# Editing an antibody Fv against PqqD

The target was coenzyme PQQ synthesis protein D (PqqD) from Acidobacteriaceae. All structures and effects on binding here came from computation, not experiment.

Target sequence: MLTGNTTVQRVSHTIDAEFQDSLIMLDPVRGKYLALNAVGRRIWQLLEEPTTVDRLSATLLMEFDVPPTTCLDETRQLLERLSALELLQIDSHG

Starting Fv: VH: QVQLKESGPGLVAPSQSLSITCTVSGFPLNSRTMNWVRQPPEKGLEWLGMINHLGFTVYNSALKSRLSITKDNSKSQVFLKMNSLQTDDTARYYCAMNKDKGILAYWGQGTLVTVSA VL: NIMMTQSPSSLAVSAGEKVTMSCKSSQSLSVDFTKKNYLAWYQQKPGQSPKLLIYWASTRASGVPDRFTGSGSGTDFTLTINSVQTEDLAVYYCHQNFDTYTFGGGTKLEIK

Structure prediction before any mutation:
């Protein structure tokens, strides 16, 4: 379960290709592709270094002009997808 | 000096589609969020949706299946398309530009669309 | 879906009087880590487009007279006009920009 204080960081083994504001990622270990829109691409970039879910969310709210709940929900959903695909390192501590 | 001007069909028959153009001047469209808002005669304001500087769209959930917002940055134009019109879609349709996140600081005059058989 | 309830629906006052109107949301309009209240007020004079008055609950937009004051937080918000002028005849709408966007039903201000 991802909470606001949970520390997350992306894995580094994917092969990434940018197209305009979107991103296509290949996980060669698992042979799978993932396509991200502009917000998802930015989340992936911010995950290069360890960050908390709250800190990531605050940065996205500053950078994107979207309703806060839309931004927060899409962020949570993408982090859960990345975790399920084993593309996210998680350090859960309260 | 930011100016917004809506251009629409005026009269539309029920079950047809609405297309409205918002033309933006005095400001480059590629760095701001645009909104569509409507107001039925003698009634309140209803937000329809937005398109941000990256082309990301968010819609009023009750109308989402009927709405499409797109833009052409090179022409400084934003477009609203709404399908399956009914008489209760009669309203003045406004475009509005954000000053900051979710803050609709600049408004056009609006264009009246009447849906009548 | 966030419901926005404005009260009263209409009121009439004499020029120079103080006016207070209420806007209540069905859920909080703030995010703990941004400390902002995602609430704005708009004025719509007869025959005109809406005009931004207040954003983030209490910040006055550029060019808005000092007599307009926004206050409140969470779910309860207030617009105050300290000394109403005849040109303040309008409908006032609150607007939440937290979860999609929702306008309140409006408060119509009339001058006696």
């Amino acid at each position: 379960m991802l909470t606001g204080n949970t520390t997350v960081q992306r894995v580094s083994h994917t092969i990434d290709a940018e197209f305009q504001d979107s991103l296509i990622m290949l996980d060669p270990v698992r042979g799978k592709y993932l396509a991200l829109n502009a917000v998802g691409r930015r989340i992936w970039q911010l995950l290069e270094e360890p960050t908390t879910v709250d800190r990531l969310s605050a940065t996205l709210l500053m950078e994107f002009d979207v309703p806060p709940t839309t931004c927060l929900d899409e962020t949570r959903q993408l982090l859960e997808r990345l975790s399920a695909l084993e593309l996210l390192q998680i350090d859960s501590h309260g | 000096q930011v100016q917004l001007k809506e251009s629409g069909p005026g009269l539309v028959a029920p079950s047809q589609s609405l297309s409205i153009t918002c033309t933006v001047s005095g400001f480059p469209l590629n760095s701001r969020t645009m909104n569509w808002v409507r107001q039925p005669p003698e009634k309140g304001l209803e937000w329809l949706g937005m398109i941000n500087h990256l082309g990301f769209t968010v819609y009023n959930s009750a109308l989402k299946s009927r709405l499409s917002i797109t833009k052409d940055n090179s022409k400084s134009q934003v477009f609203l398309k709404m399908n399956s019109l009914q008489t209760d879609d009669t309203a003045r349709y406004y475009c509005a530009m954000n000053k900051d996140k979710g803050i609709l600081a600049y408004w056009g005059q609006g264009t009246l669309v009447t849906v009548s058989a | 879906n966030i419901m926005m309830t404005q009260s009263p629906s209409s009121l009439a006052v004499s020029a120079g009087e103080k006016v207070t109107m209420s806007c209540k949301s069905s859920q909080s309009l703030s995010v703990d880590f941004t400390k902002k209240n995602y609430l704005a007020w708009y004025q719509q004079k007869p025959g005109q487009s809406p005009k931004l008055l207040i954003y983030w609950a209490s910040t006055r937009a550029s060019g808005v007279p000092d007599r307009f004051t926004g206050s409140g937080s969470g779910t309860d918000f207030t617009l105050t006009i300290n000394s109403v002028q005849t040109e303040d005849l309008a409908v006032y709408y609150c607007h939440q920009n937290f979860d999609t966007y929702t306008f309140g039903g409006g408060t119509k201000l009339e001058i006696k």

Binder residues are prefixed H: (heavy) or L: (light) and numbered sequentially along each chain. Target residues have no prefix. The parent is the best design so far.

The Fv sat over the D65–V66–P67 loop and its flanking helices. H:T33, H:N98 and the H:G102 backbone hydrogen-bonded to D65, while CDR-H2 covered A38, F64, V66, P67 and T70. CDR-L3 met P67 through T69, and CDR-L1 reached P68 and the helix bearing D54 and L61.

## Round 1

Grafting L:V31I and L:T100L onto the parent left its predicted grip about unchanged. L:I31 added L61 to the valine's faint contacts with P68 and L72, and L:L100 only grazed P67. Neither larger side chain settled against the target, and the parent stayed.

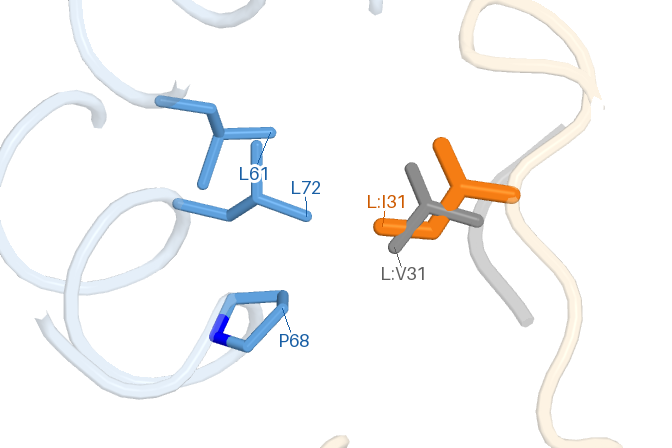
L:V31I near L61, P68 and L72, with the old side chain gray, the new one orange and target residues blue. Only one of the repeated predictions is pictured each time, with dashes for its possible hydrogen bonds; the discussion ignores those that don't recur across predictions.

## Round 2

When introduced together, H:T33Y and H:K101V severely impaired predicted binding. The threonine had hydrogen-bonded to D65, and the lysine to the M62 backbone. The variant could not be placed reliably and was dropped. Tyrosine may have crowded D65, and valine lacks lysine's reach and charge.

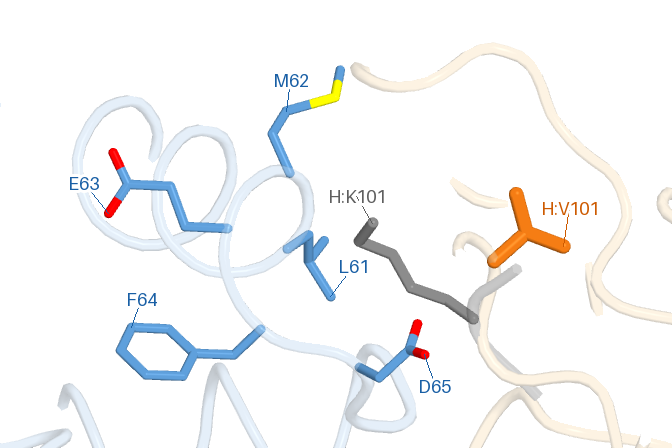
H:K101V beside target residues L61 through D65.

## Round 3

Benchmarked against the parent, H:G102R ranked far lower for predicted binding and was discarded. The glycine had hydrogen-bonded to D65 through its backbone, and the variant had no dependable pose. Although arginine complements aspartate in charge, this position probably lacked room for it.

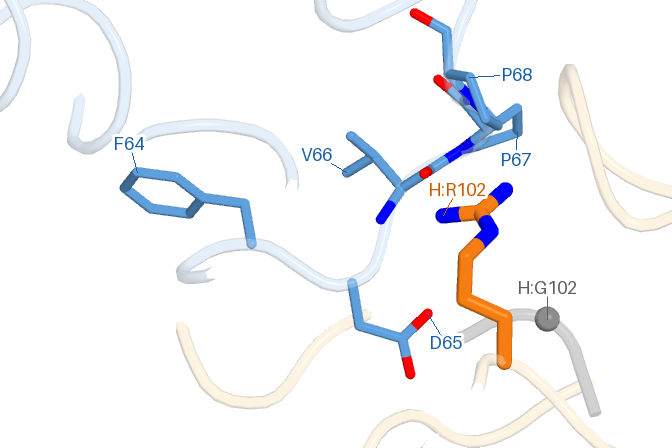
H:G102R laid onto the parent's pose, near F64 through P68.

## Round 4

With H:F56D, H:D100N, L:F33I and L:Y101K, predicted affinity fell steeply. No trustworthy pose emerged, and the set was dropped. Charges replaced rings that had covered V66 and T70 (H:F56) and P67 (L:Y101), plausibly a poor match for that largely nonpolar surface, though no edit was isolated.

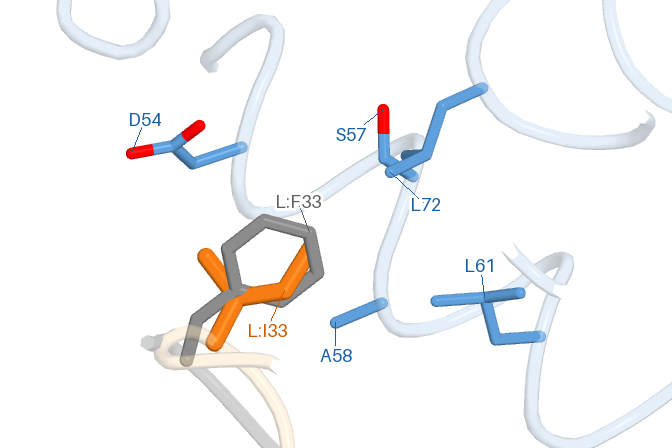
L:F33I near D54, S57, A58, L61 and L72.

## Round 5

Binding was modelled for H:N52F with H:F56L, which hurt it badly. H:F52 lay against V66, P67 and T70, far closer than the asparagine, but H:L56 only skimmed T70 and E74. H:L54 lost F64 and H:V58 lost P67. Despite gains elsewhere, the new ring may have displaced its neighbours. The parent stayed.

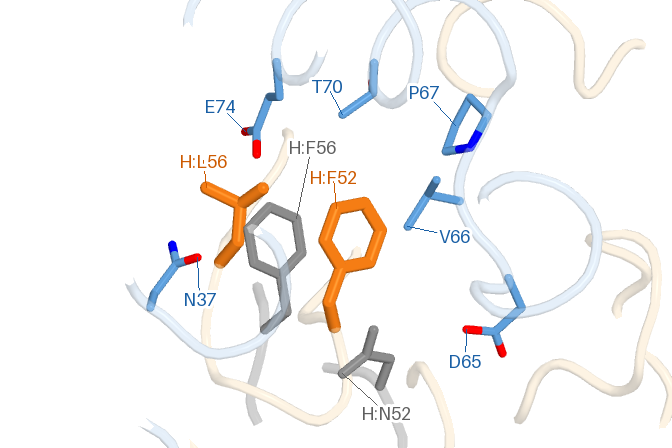
H:N52F and H:F56L with N37, D65, V66, P67, T70 and E74.

## Round 6

Adding H:F56M and L:V31L improved the predicted grip. Methionine kept the ring's contact with V66 and traded T70 for V39, while L:L31 rested on L72, which valine had hardly reached. Flexibility and extra length may have suited these nonpolar patches, though the credit could not be divided. This became the parent.

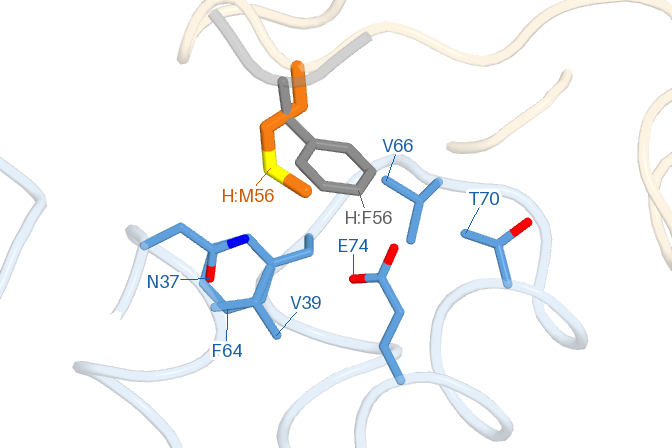
H:F56M among N37, V39, F64, V66, T70 and E74.

## Round 7

On introduction, H:H53K had essentially no effect on predicted binding. Neither histidine nor lysine made lasting contact with the target, so the charge apparently found no partner. The edit was not kept.

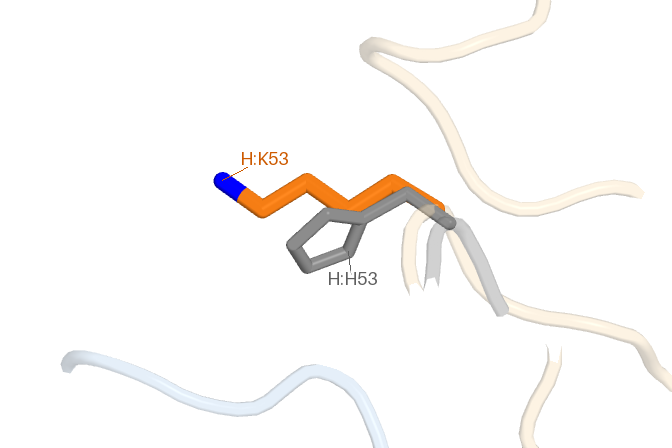
H:H53K, with no target residue close enough to draw.

## Round 8

Against the parent, H:K101W with L:F98Q ranked lower for predicted binding. Tryptophan kept the M62 backbone bond but lost L61 and the positive charge near D65. Glutamine preserved the backbone bonds to T69 without the ring's packing on P68 and T69, and L:D99 lost its T69 bond. Any of these losses could have contributed. The pair was dropped.

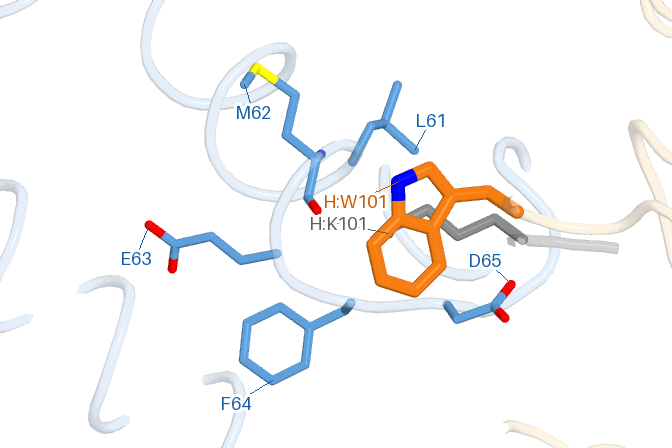
H:K101W beside L61 through D65.

## Round 9

Where L:Y38K was made, predicted affinity plunged, leaving no credible pose. The tyrosine had lain against P68. Aromatic faces pair well with proline rings, and a charged, flexible lysine probably could not supply that support. The tyrosine stayed.

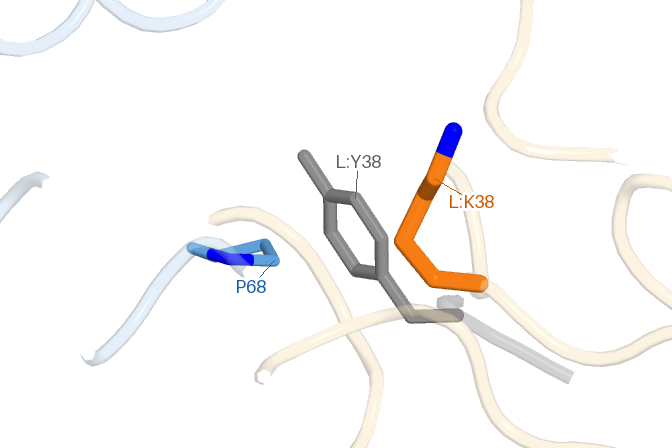
L:Y38K laid onto the parent's pose, beside P68.

## Round 10

Modelling H:D100E with L:D99G showed that the pair neither helped nor hurt binding appreciably. H:E100 lost a marginal contact with D65, and L:G99 gave up the hydrogen bond to T69, while H:K101 gained E63. The T69 bond was apparently dispensable or compensated for. Neither edit was kept.

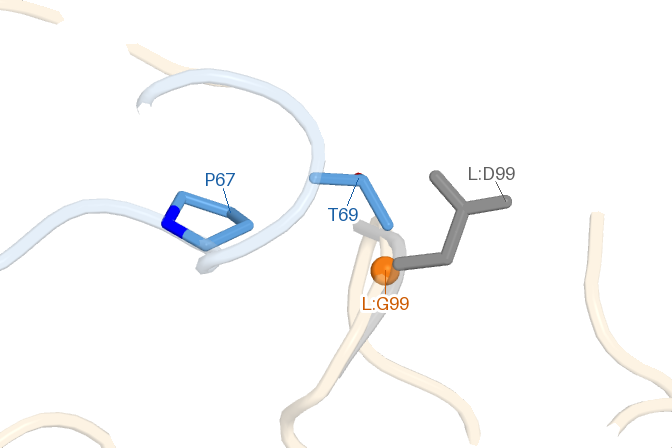
L:D99G near P67 and T69.

## Round 11

Placing H:T33R and H:N98A on the parent greatly loosened its predicted grip. Both original side chains had hydrogen-bonded to D65, and the discarded variant had no reliable pose. Alanine cannot make that bond, and arginine, like tyrosine earlier, may have been too large.

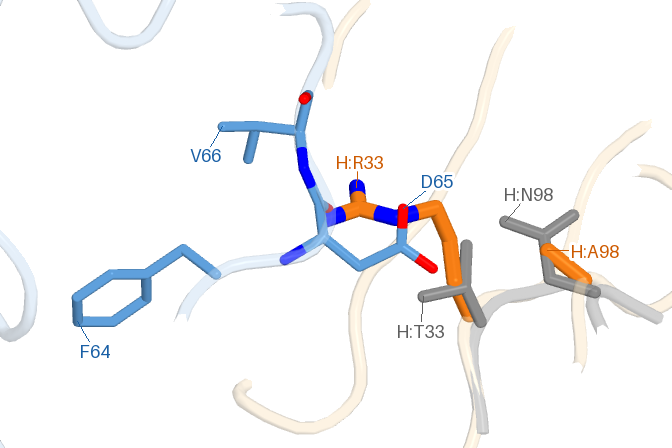
H:T33R and H:N98A laid onto the parent's pose, near F64, D65 and V66.

## Round 12

Introduced together, H:H53K, H:I103V, L:F33L and L:N97S improved predicted binding. The heavy-chain positions stayed clear of the target, and L:S97 only brushed P67 and P68. L:L33 kept D54 and L61 but shed S57, A58 and L72, while L:L31 gained L61 and P68, and L:T34 gained L61. A smaller side chain may have let CDR-L1 settle, but only H:H53K had been tried alone, without effect. All four entered the new parent.

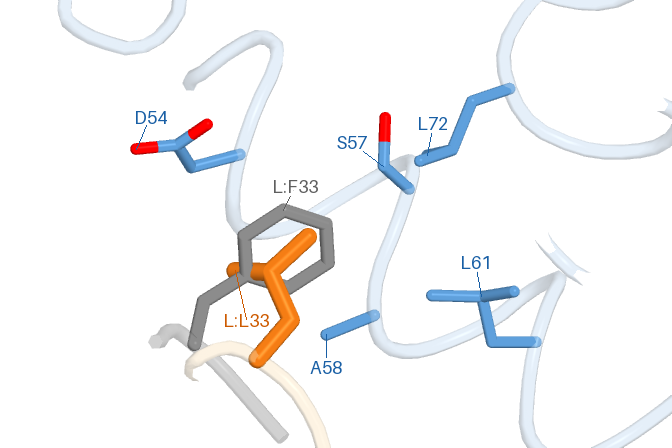
L:F33L near D54, S57, A58, L61 and L72.

## Round 13

Compared with this parent, L:T100G ranked about equally for predicted binding. Threonine and glycine both only skirted P67 and T69. As with leucine in round 1, the side chain seemed to matter little. The threonine stayed.

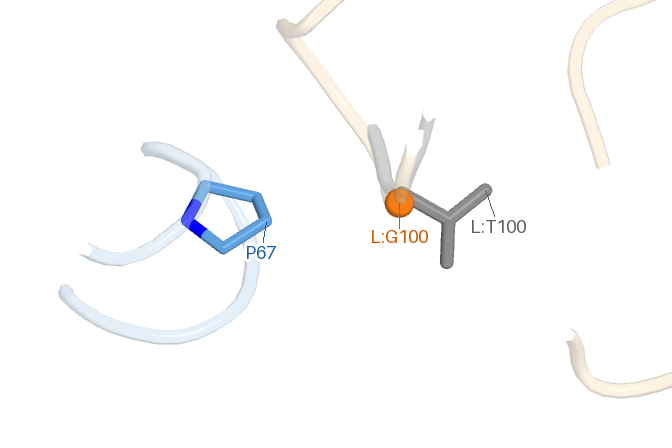
L:T100G near P67.

## Round 14

With H:K99G, predicted affinity climbed. The lysine had no stable target contact, and glycine only grazed D65. Elsewhere, H:N52 gained a hydrogen bond to the F64 backbone, H:L54 reached V39 and H:M56 reached E74, although H:V58 lost P67, and L:L31 and L:T34 lost L61. The benefit was probably indirect, with a more pliable CDR-H3 letting the heavy chain reseat. This became the parent.

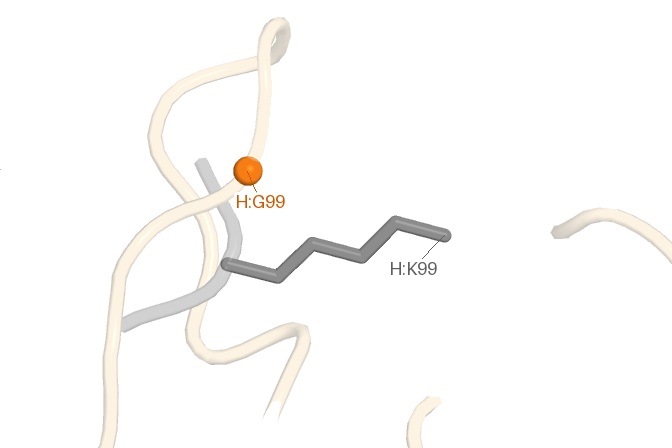
H:K99G, with no target residue near enough to show.

## Round 15

Binding was computed for L:F98L, which neither helped nor hurt noticeably. Leucine lost packing against T69 but kept P68 and the backbone bonds to T69, suggesting that an aromatic ring was not required. The parent stayed.

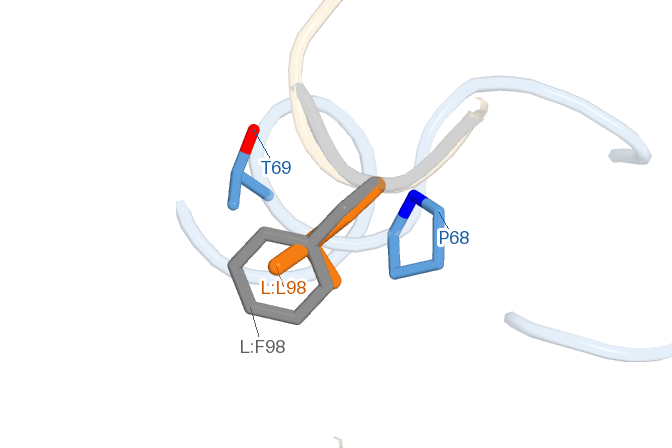
L:F98L beside P68 and T69.

## Round 16

Grafting L:F98W onto the parent left its predicted grip much the same. Tryptophan reproduced phenylalanine's packing on P68 and T69 and its backbone bonds, so the larger ring found nothing new. It was not kept.

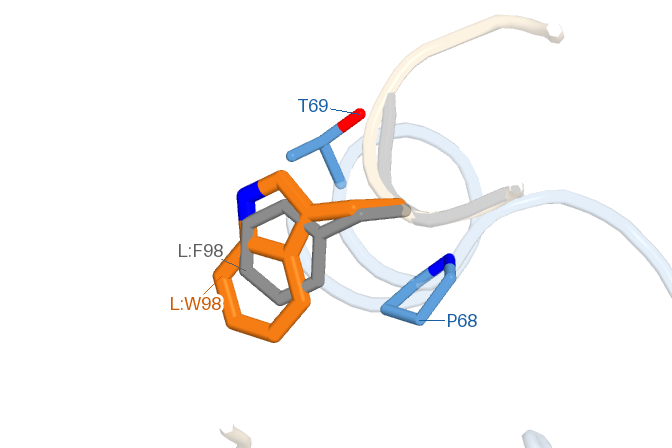
L:F98W beside P68 and T69.

## Round 17

When introduced, H:L54S and L:S97G impaired predicted binding. The leucine had covered A38, V39 and F64, whereas serine scarcely reached A38 and F64. H:N52 lost its F64 bond, H:M56 lost V39 and H:V58 lost V66. Contacts at L:97 stayed faint, making the loss of nonpolar bulk at H:54 the likelier, though unproven, cause. Both edits were dropped.

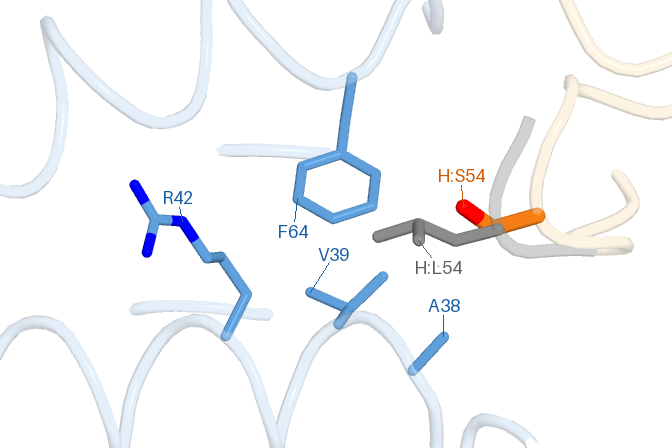
H:L54S near A38, V39, R42 and F64.

## The final design

The best design came from round 14 and carried H:H53K, H:F56M, H:K99G, H:I103V, L:V31L, L:F33L and L:N97S. Its predicted binding was far better than the start's, and its interface was modelled with confidence.

Final Fv: VH: QVQLKESGPGLVAPSQSLSITCTVSGFPLNSRTMNWVRQPPEKGLEWLGMINKLGMTVYNSALKSRLSITKDNSKSQVFLKMNSLQTDDTARYYCAMNGDKGVLAYWGQGTLVTVSA VL: NIMMTQSPSSLAVSAGEKVTMSCKSSQSLSLDLTKKNYLAWYQQKPGQSPKLLIYWASTRASGVPDRFTGSGSGTDFTLTINSVQTEDLAVYYCHQSFDTYTFGGGTKLEIK

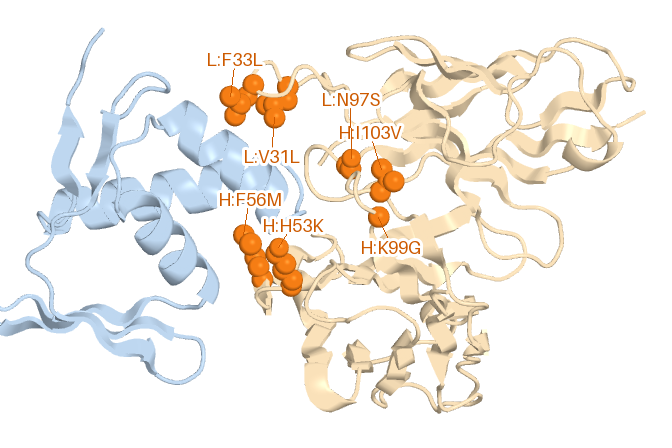
The final complex, with the target pale blue, the binder pale orange and side chains that differ from the start as orange spheres.

## What this target wants

The predictions favor compact hydrogen-bonding side chains around D65, supplied by H:T33 and H:N98, with H:N52 bonding to the F64 backbone. Glycine suits both H:99 and H:102. The surface formed by A38, V39, F64 and V66 appears to want nonpolar side chains such as H:M50, H:L54, H:M56 and H:V58.

On the light chain, the predictions favor tyrosines L:Y38 and L:Y101 against P68 and P67, and the best design had leucines at L:31 and L:33. L:98 holds T69 through its backbone and accepts phenylalanine, leucine or tryptophan against P68. H:53 and L:100 appear tolerant.

The predictions argue against bulky residues crowding D65, even positively charged ones, and against charged or small polar replacements for the side chains covering the prolines and the nonpolar patch. Much of this rests on combined edits, with the clearest single-edit evidence at H:99, H:102, L:38 and L:98.